# Side-chain changes in a nanobody against a bacterial PIN domain protein

The target was a bacterial PIN domain-containing protein.

Target sequence: MIVVDTNIIAYLLIPGKKTAEAEKVFKRDSQWSSSRLWRSEFRNVLINYLRHEYIDLIQAFDIMNKAELLMKGREFEVPSPAILSTSFNSKCNAYDCEFVVLAKELGVKLITTDKLVLREFPAASISIDAYLSNN

Starting nanobody, numbered sequentially along the chain: DVQLQESGGGLVQAGGSLRLSCAASGSPLSEYVIGWWRQAPGKEREFVARIEPNGKKALADSVKGRFTISIDSAENTLALQMNRLKPEDTAVYYCFAAKKKFYWGQGTQVTVSS

Every structure here was computed, and every verdict on binding rests on a prediction about the interface rather than a measurement.

1. The first variant made two changes in the binder's CDR2, R50G and N54S. R50 had been hydrogen-bonded to the backbone of target L106 and G107, where a helix gives way to a loop, while N54 only grazed target Q31. Introduced into this binder, the pair was a large setback for predicted binding. The variant had no reliable placement on the target, and the starting design remained the current lead. Glycine has no side chain to reach that backbone, so I suspected the loss of R50, although the two changes were not separated.

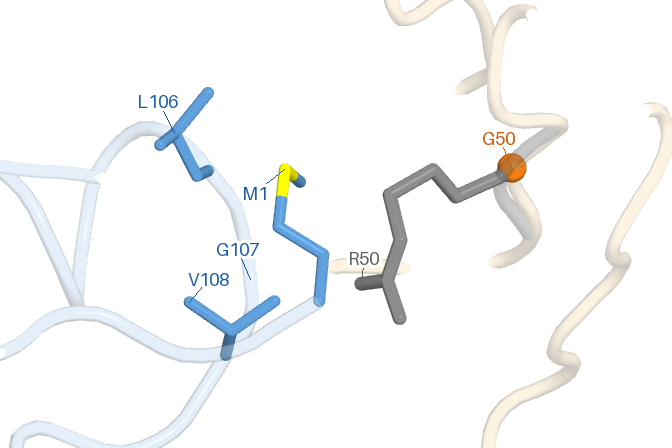
R50G, laid onto the earlier design's pose near target M1, L106, G107 and V108, with the old side chain in gray, the new one in orange and the target's residues in blue. In every panel, a dashed line is a polar contact in that particular model; only those that persist from model to model count as bonds in the text.

2. Next came P53Q and K56R in CDR2, with K100R in CDR3. P53 had no consistent contact, K56 formed a salt bridge with target D29, and K100 made a backbone-to-backbone hydrogen bond with target E77. I'd call this set a predicted winner for binding the target, and all three changes went into the current lead. Q53 hydrogen-bonded to the backbone of target G73, and R56 kept the bridge to D29. R100 preserved the backbone bond, added a salt bridge to E77, and lay against both E77 and target R36. Binder F102 lost its contact with target P79. The added polar contacts plausibly helped, but no single change could take the credit.

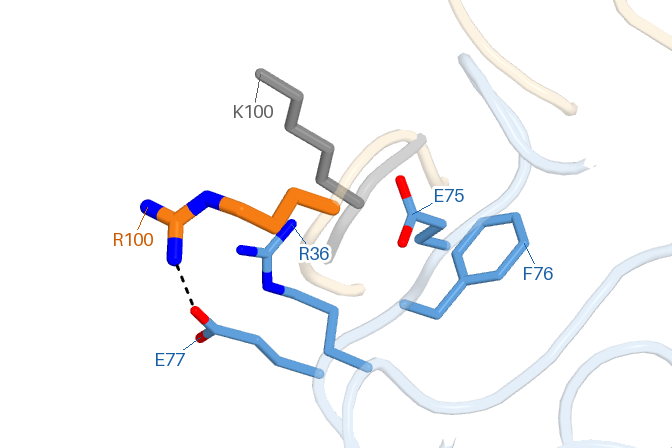
K100R, shown with target R36, E75, F76 and E77.

3. K101Y replaced a CDR3 lysine that rested against target E77. According to the prediction, it made the binder no better or worse at holding the target, and it was not kept. The tyrosine rested against E77 just as the lysine had. The lysine had formed no salt bridge there, which may be why its charge could be given up so cheaply.

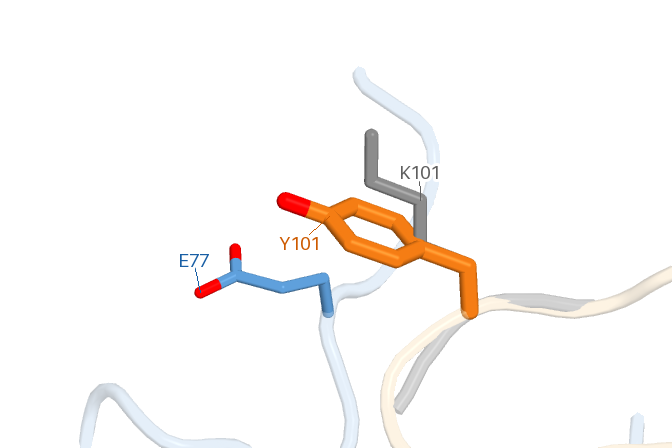
K101Y, shown with target E77.

4. A58G removed the methyl group from a CDR2 residue that had no regular contact with the target. Introduced into this binder, it was a predicted improvement for binding, and it joined the current lead. G58 made no steady contact either, but the interface shifted elsewhere. Binder V33 picked up target F76 and L106, while framework residue W37 gained a hydrogen bond to the backbone of target E105 and stopped touching G107. Glycine's backbone freedom may have let the binder settle differently, but no direct contact explained the gain.

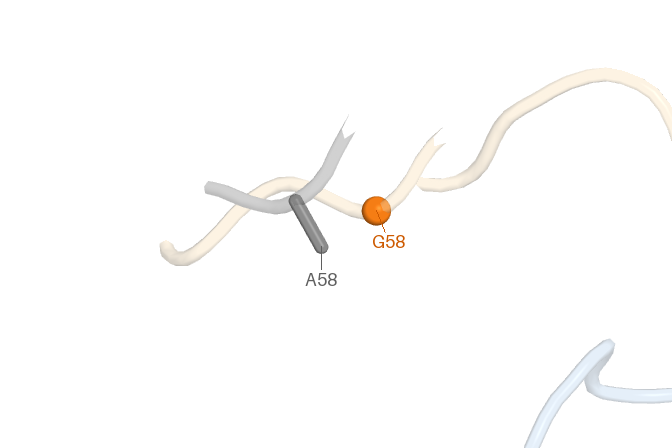
A58G, with no target residue close enough to be drawn.

5. This variant combined E52L in CDR2 with K99V and F102L in CDR3. E52 lay against target M1 and hydrogen-bonded to its backbone, and K99 only brushed target E75 and F76. Binder F102 sat against a largely nonpolar patch formed by target F76, L102, E105 and L106. I'd call the combination a heavy loser for binding the target in the prediction, and it was dropped. No trustworthy complex emerged. Leucine could supply neither the glutamate's hydrogen bond nor the phenylalanine's broad, flat face, and either loss might have mattered.

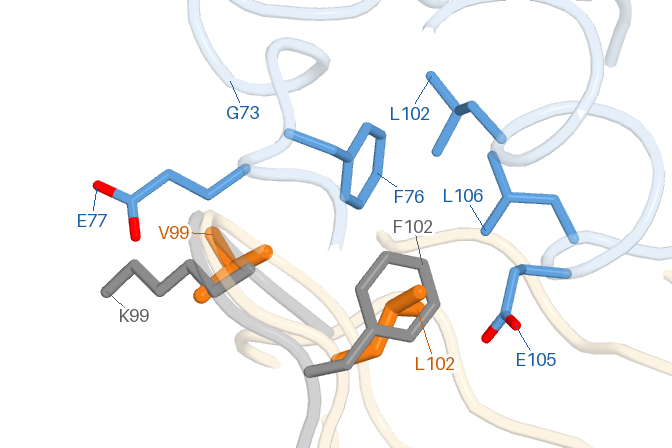
F102L and K99V, shown with target G73, F76, E77, L102, E105 and L106.

6. R50K was tried together with the CDR3 changes F96W and F102G. In the current lead, R50 bonded to the backbone of target L106 and G107, F96 just reached target E105, and F102 covered the patch around target F76. According to the prediction, these changes made the binder far worse at holding the target. The variant could not be placed with confidence and was set aside. Lysine keeps arginine's charge but is shorter and lacks its spread of hydrogen-bond donors. With the F102 ring also gone and more bulk at 96, however, I could not assign the blame.

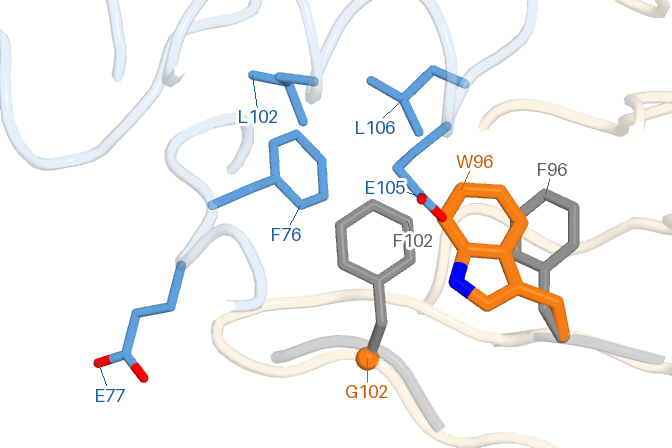
F102G and F96W, laid onto the earlier design's pose near target F76, E77, L102, E105 and L106.

7. R50Y, on its own, put an aromatic ring in place of the arginine that bonded to the backbone of target L106 and G107. Introduced into this binder, it was a severe setback for predicted binding. No dependable binding arrangement was found, and the current lead stayed as it was. Here the effect belonged to position 50 alone. The end of a helix typically exposes carbonyl oxygens, which suit a positively charged guanidinium group able to donate several hydrogen bonds. A tyrosine, with one neutral hydroxyl on a rigid ring, presumably could not do that job.

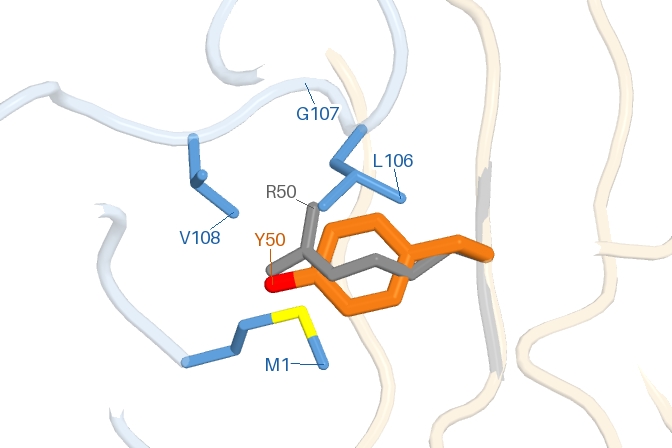
R50Y, laid onto the earlier design's pose near target M1, L106, G107 and V108.

8. Three CDR3 changes came together: F96Y, A98L and F102G. F96 had been at the edge of contact with target E105, A98 touched target F76, and F102 lay across target F76, L102, E105 and L106. I'd call this variant a predicted loser for binding the target, by a wide margin, and it was not carried forward. Y96 did gain a hydrogen bond to E105, and L98 reached both F76 and L106, but G102 had no steady contact at all. My reading was that the new contacts could not make up for the missing ring, though the larger residues at 96 and 98 may have had costs of their own.

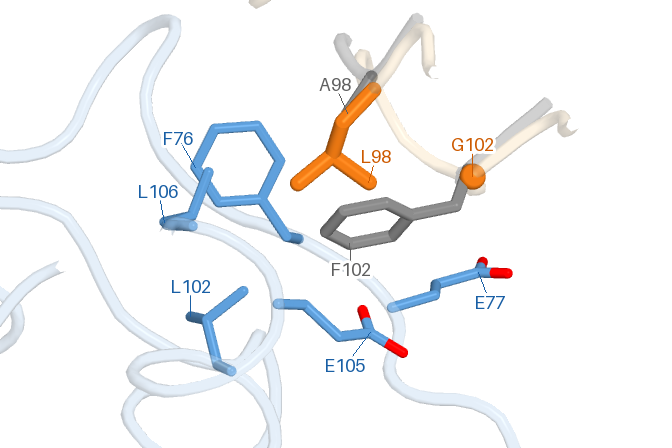
F102G and A98L, shown with target F76, E77, L102, E105 and L106.

9. V33I, in CDR1, was paired with R50A. V33 sat against target F76 and L106, and R50 held the backbone of target L106 and G107. According to the prediction, the pair left the binder much worse at holding the target, with no convincing placement, and neither change was kept. Alanine cannot make the arginine's side-chain hydrogen bonds, and the result matched the other replacements of R50. It therefore said little about whether isoleucine would fit at 33.

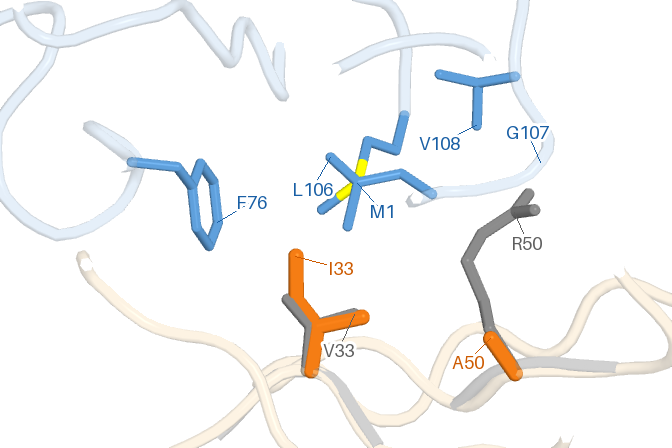
V33I and R50A, laid onto the earlier design's pose near target M1, F76, L106, G107 and V108.

10. N54Q lengthened a CDR2 side chain that only skimmed target Q31, and K101H replaced the lysine lying against target E77. Introduced into this binder, the pair was a neutral change for predicted binding, so the current lead stood. Q54 formed a hydrogen bond with Q31, and H101 kept the contact with E77. A hydrogen bond between exposed amides often gains little, because water serves both partners about as well. Position 101 again seemed tolerant.

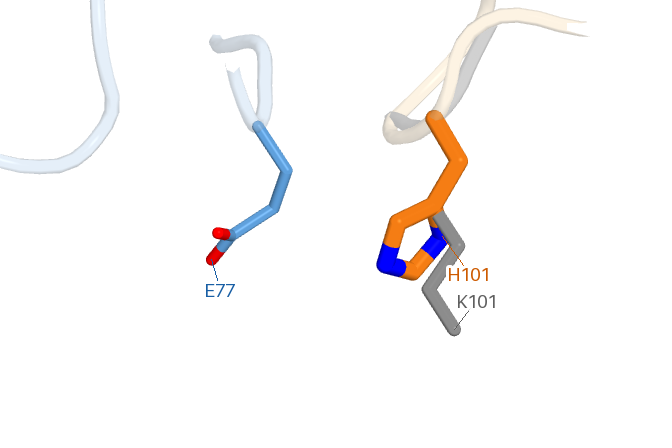
K101H, shown with target E77.

11. F102N, made alone, put a small polar amide in place of the binder ring that lay on target F76, L102, E105 and L106. I'd call it a major loser for predicted binding to the target, and it was rejected. N102 hydrogen-bonded to E105 but gave up the ring's packing. Binder V33 moved from target F76 to M1, W37 lost its bond to the E105 backbone, and framework residue F47 lost contact with target L106. The ring apparently both covered nonpolar surface and helped seat the rest of the binder, and a hydrogen bond was no substitute.

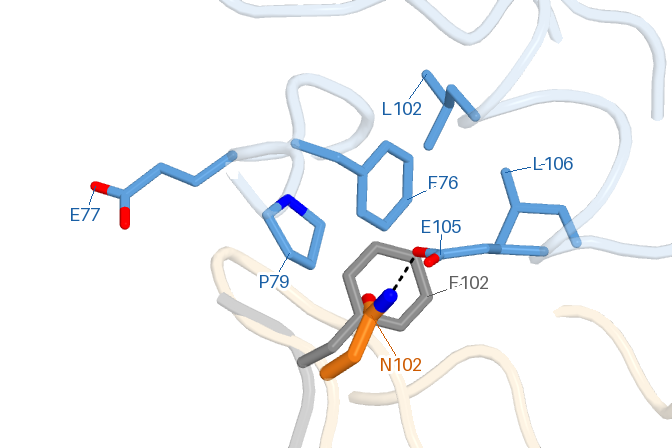
F102N, shown with target F76, E77, P79, L102, E105 and L106.

12. V33D was combined with K101H. The valine had touched target F76 and L106, and the lysine target E77. According to the prediction, this made the binder worse at holding the target, and the current lead was retained. D33 formed a salt bridge with target R74 and touched M1 but left F76 and L106, while H101 stayed against E77. Binder W37 and Q53 lost their hydrogen bonds to the target backbone and F47 lost L106, although W37 gained target G107 and F102 gained P79. Since K101H had been part of a neutral variant, the aspartate was the likelier cause, probably because a charge sits poorly beside nonpolar side chains.

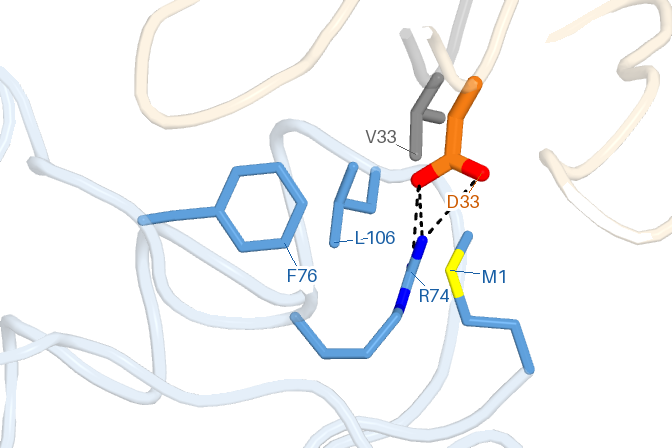
V33D, shown with target M1, R74, F76 and L106.

13. F96K and R100N both altered CDR3. F96 made only marginal contact with target E105. R100 had a backbone hydrogen bond and a salt bridge with target E77, but it also pressed against the like charge of target R36. Introduced into this binder, the pair was a predicted improvement for binding, and both changes entered the current lead. K96 formed a salt bridge with E105 and a hydrogen bond to its backbone. N100 kept the backbone bond to E77, giving up the salt bridge and the contact with R36. Elsewhere, binder V33 exchanged target F76 for M1, and F102 regained P79. W37 gained L106 but lost K104 and its bond to the E105 backbone. A complementary charge at 96 and relief of repulsion at 100 were both plausible reasons, and the variant did not distinguish them.

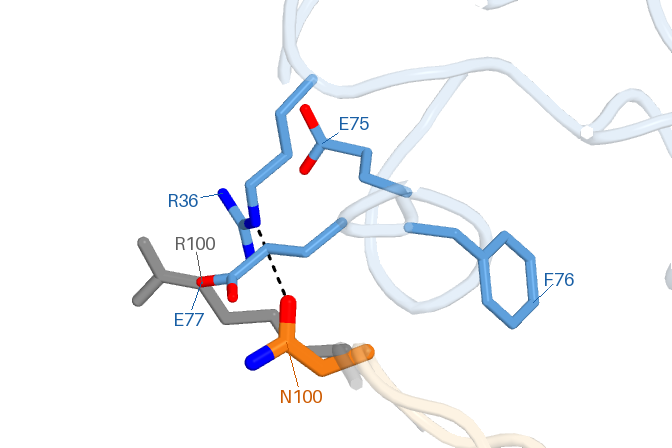
R100N, shown with target R36, E75, F76 and E77.

14. This variant carried Q53D, R56L and F102L. By now Q53 only grazed target M1 and G73, R56 bridged to target D29, and F102 lay on target F76, P79, L102 and E105. I'd call the set a large predicted loser for binding the target. It yielded no credible complex and was discarded. Removing a salt bridge, adding a negative charge and shrinking the ring to leucine could each have contributed. The result agreed with the other losses of F102 without showing that leucine alone was responsible.

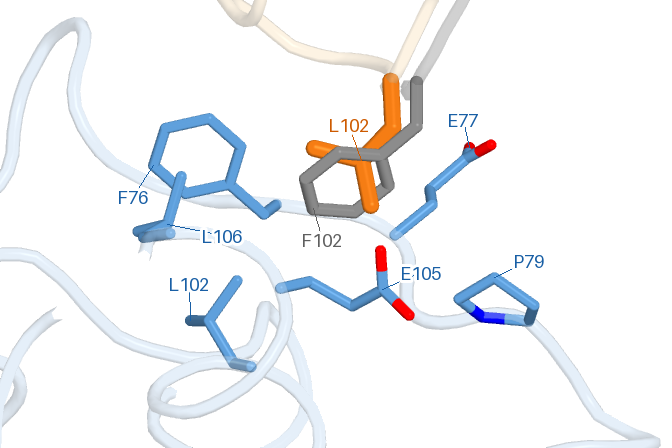
F102L, shown with target F76, E77, P79, L102, E105 and L106.

15. K99R and K101Y replaced two CDR3 lysines, the first just brushing target F76 and the second resting against target E77. According to the prediction, they made the binder worse at holding the target, and neither was adopted. R99 still only brushed F76 and Y101 still lay against E77, so the contacts did not explain the decline. K101Y had been neutral alone, which cast some suspicion on K99R, but that test had been made in an earlier lead.

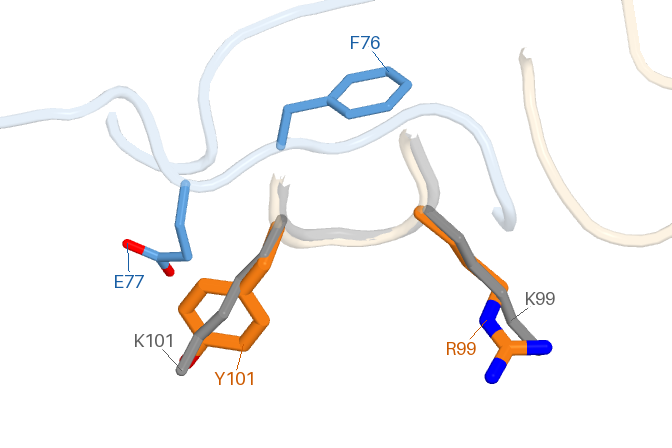
K101Y and K99R, shown with target F76 and E77.

The best design overall was variant 13, which differed from the start by P53Q, K56R, A58G, F96K and K100N. It was predicted to bind far better than the starting nanobody, although its modelled interface carried only moderate confidence.

Final sequence: DVQLQESGGGLVQAGGSLRLSCAASGSPLSEYVIGWWRQAPGKEREFVARIEQNGRKGLADSVKGRFTISIDSAENTLALQMNRLKPEDTAVYYCKAAKNKFYWGQGTQVTVSS

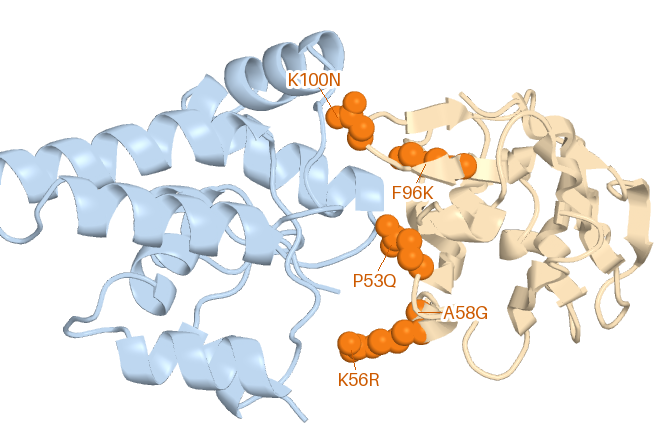
The whole final complex, with the target in pale blue, the binder in pale orange and the side chains that differ from the start as orange spheres.

For this target, the predictions favored two anchors above all: an arginine at binder position 50 to hydrogen-bond with the backbone of target L106 and G107, and a phenylalanine at 102 to cover target F76, P79, L102 and E105. Every variant that replaced either was predicted to be far worse, and a single change confirmed that pattern for each. Around them, the best model had a small nonpolar valine at 33 against target M1 and L106, with binder W37, F47 and A98 adding packing and E52 bonding to the backbone of target M1. These last four were never changed in isolation.

The favored polar arrangement placed positive side chains at binder 56 and 96, opposite target D29 and E105. A neutral residue at 100 kept the backbone bond to target E77 without putting a like charge beside target R36, though its benefit was seen only together with K96. Glycine was preferred to alanine at 58, apparently indirectly, while 54 and 101 looked fairly tolerant. The predictions argued against small or polar residues at 102, against replacing R50, and probably against a negative charge at 33. Where nonpolar packing was given up, a new hydrogen bond or salt bridge did not repay the loss.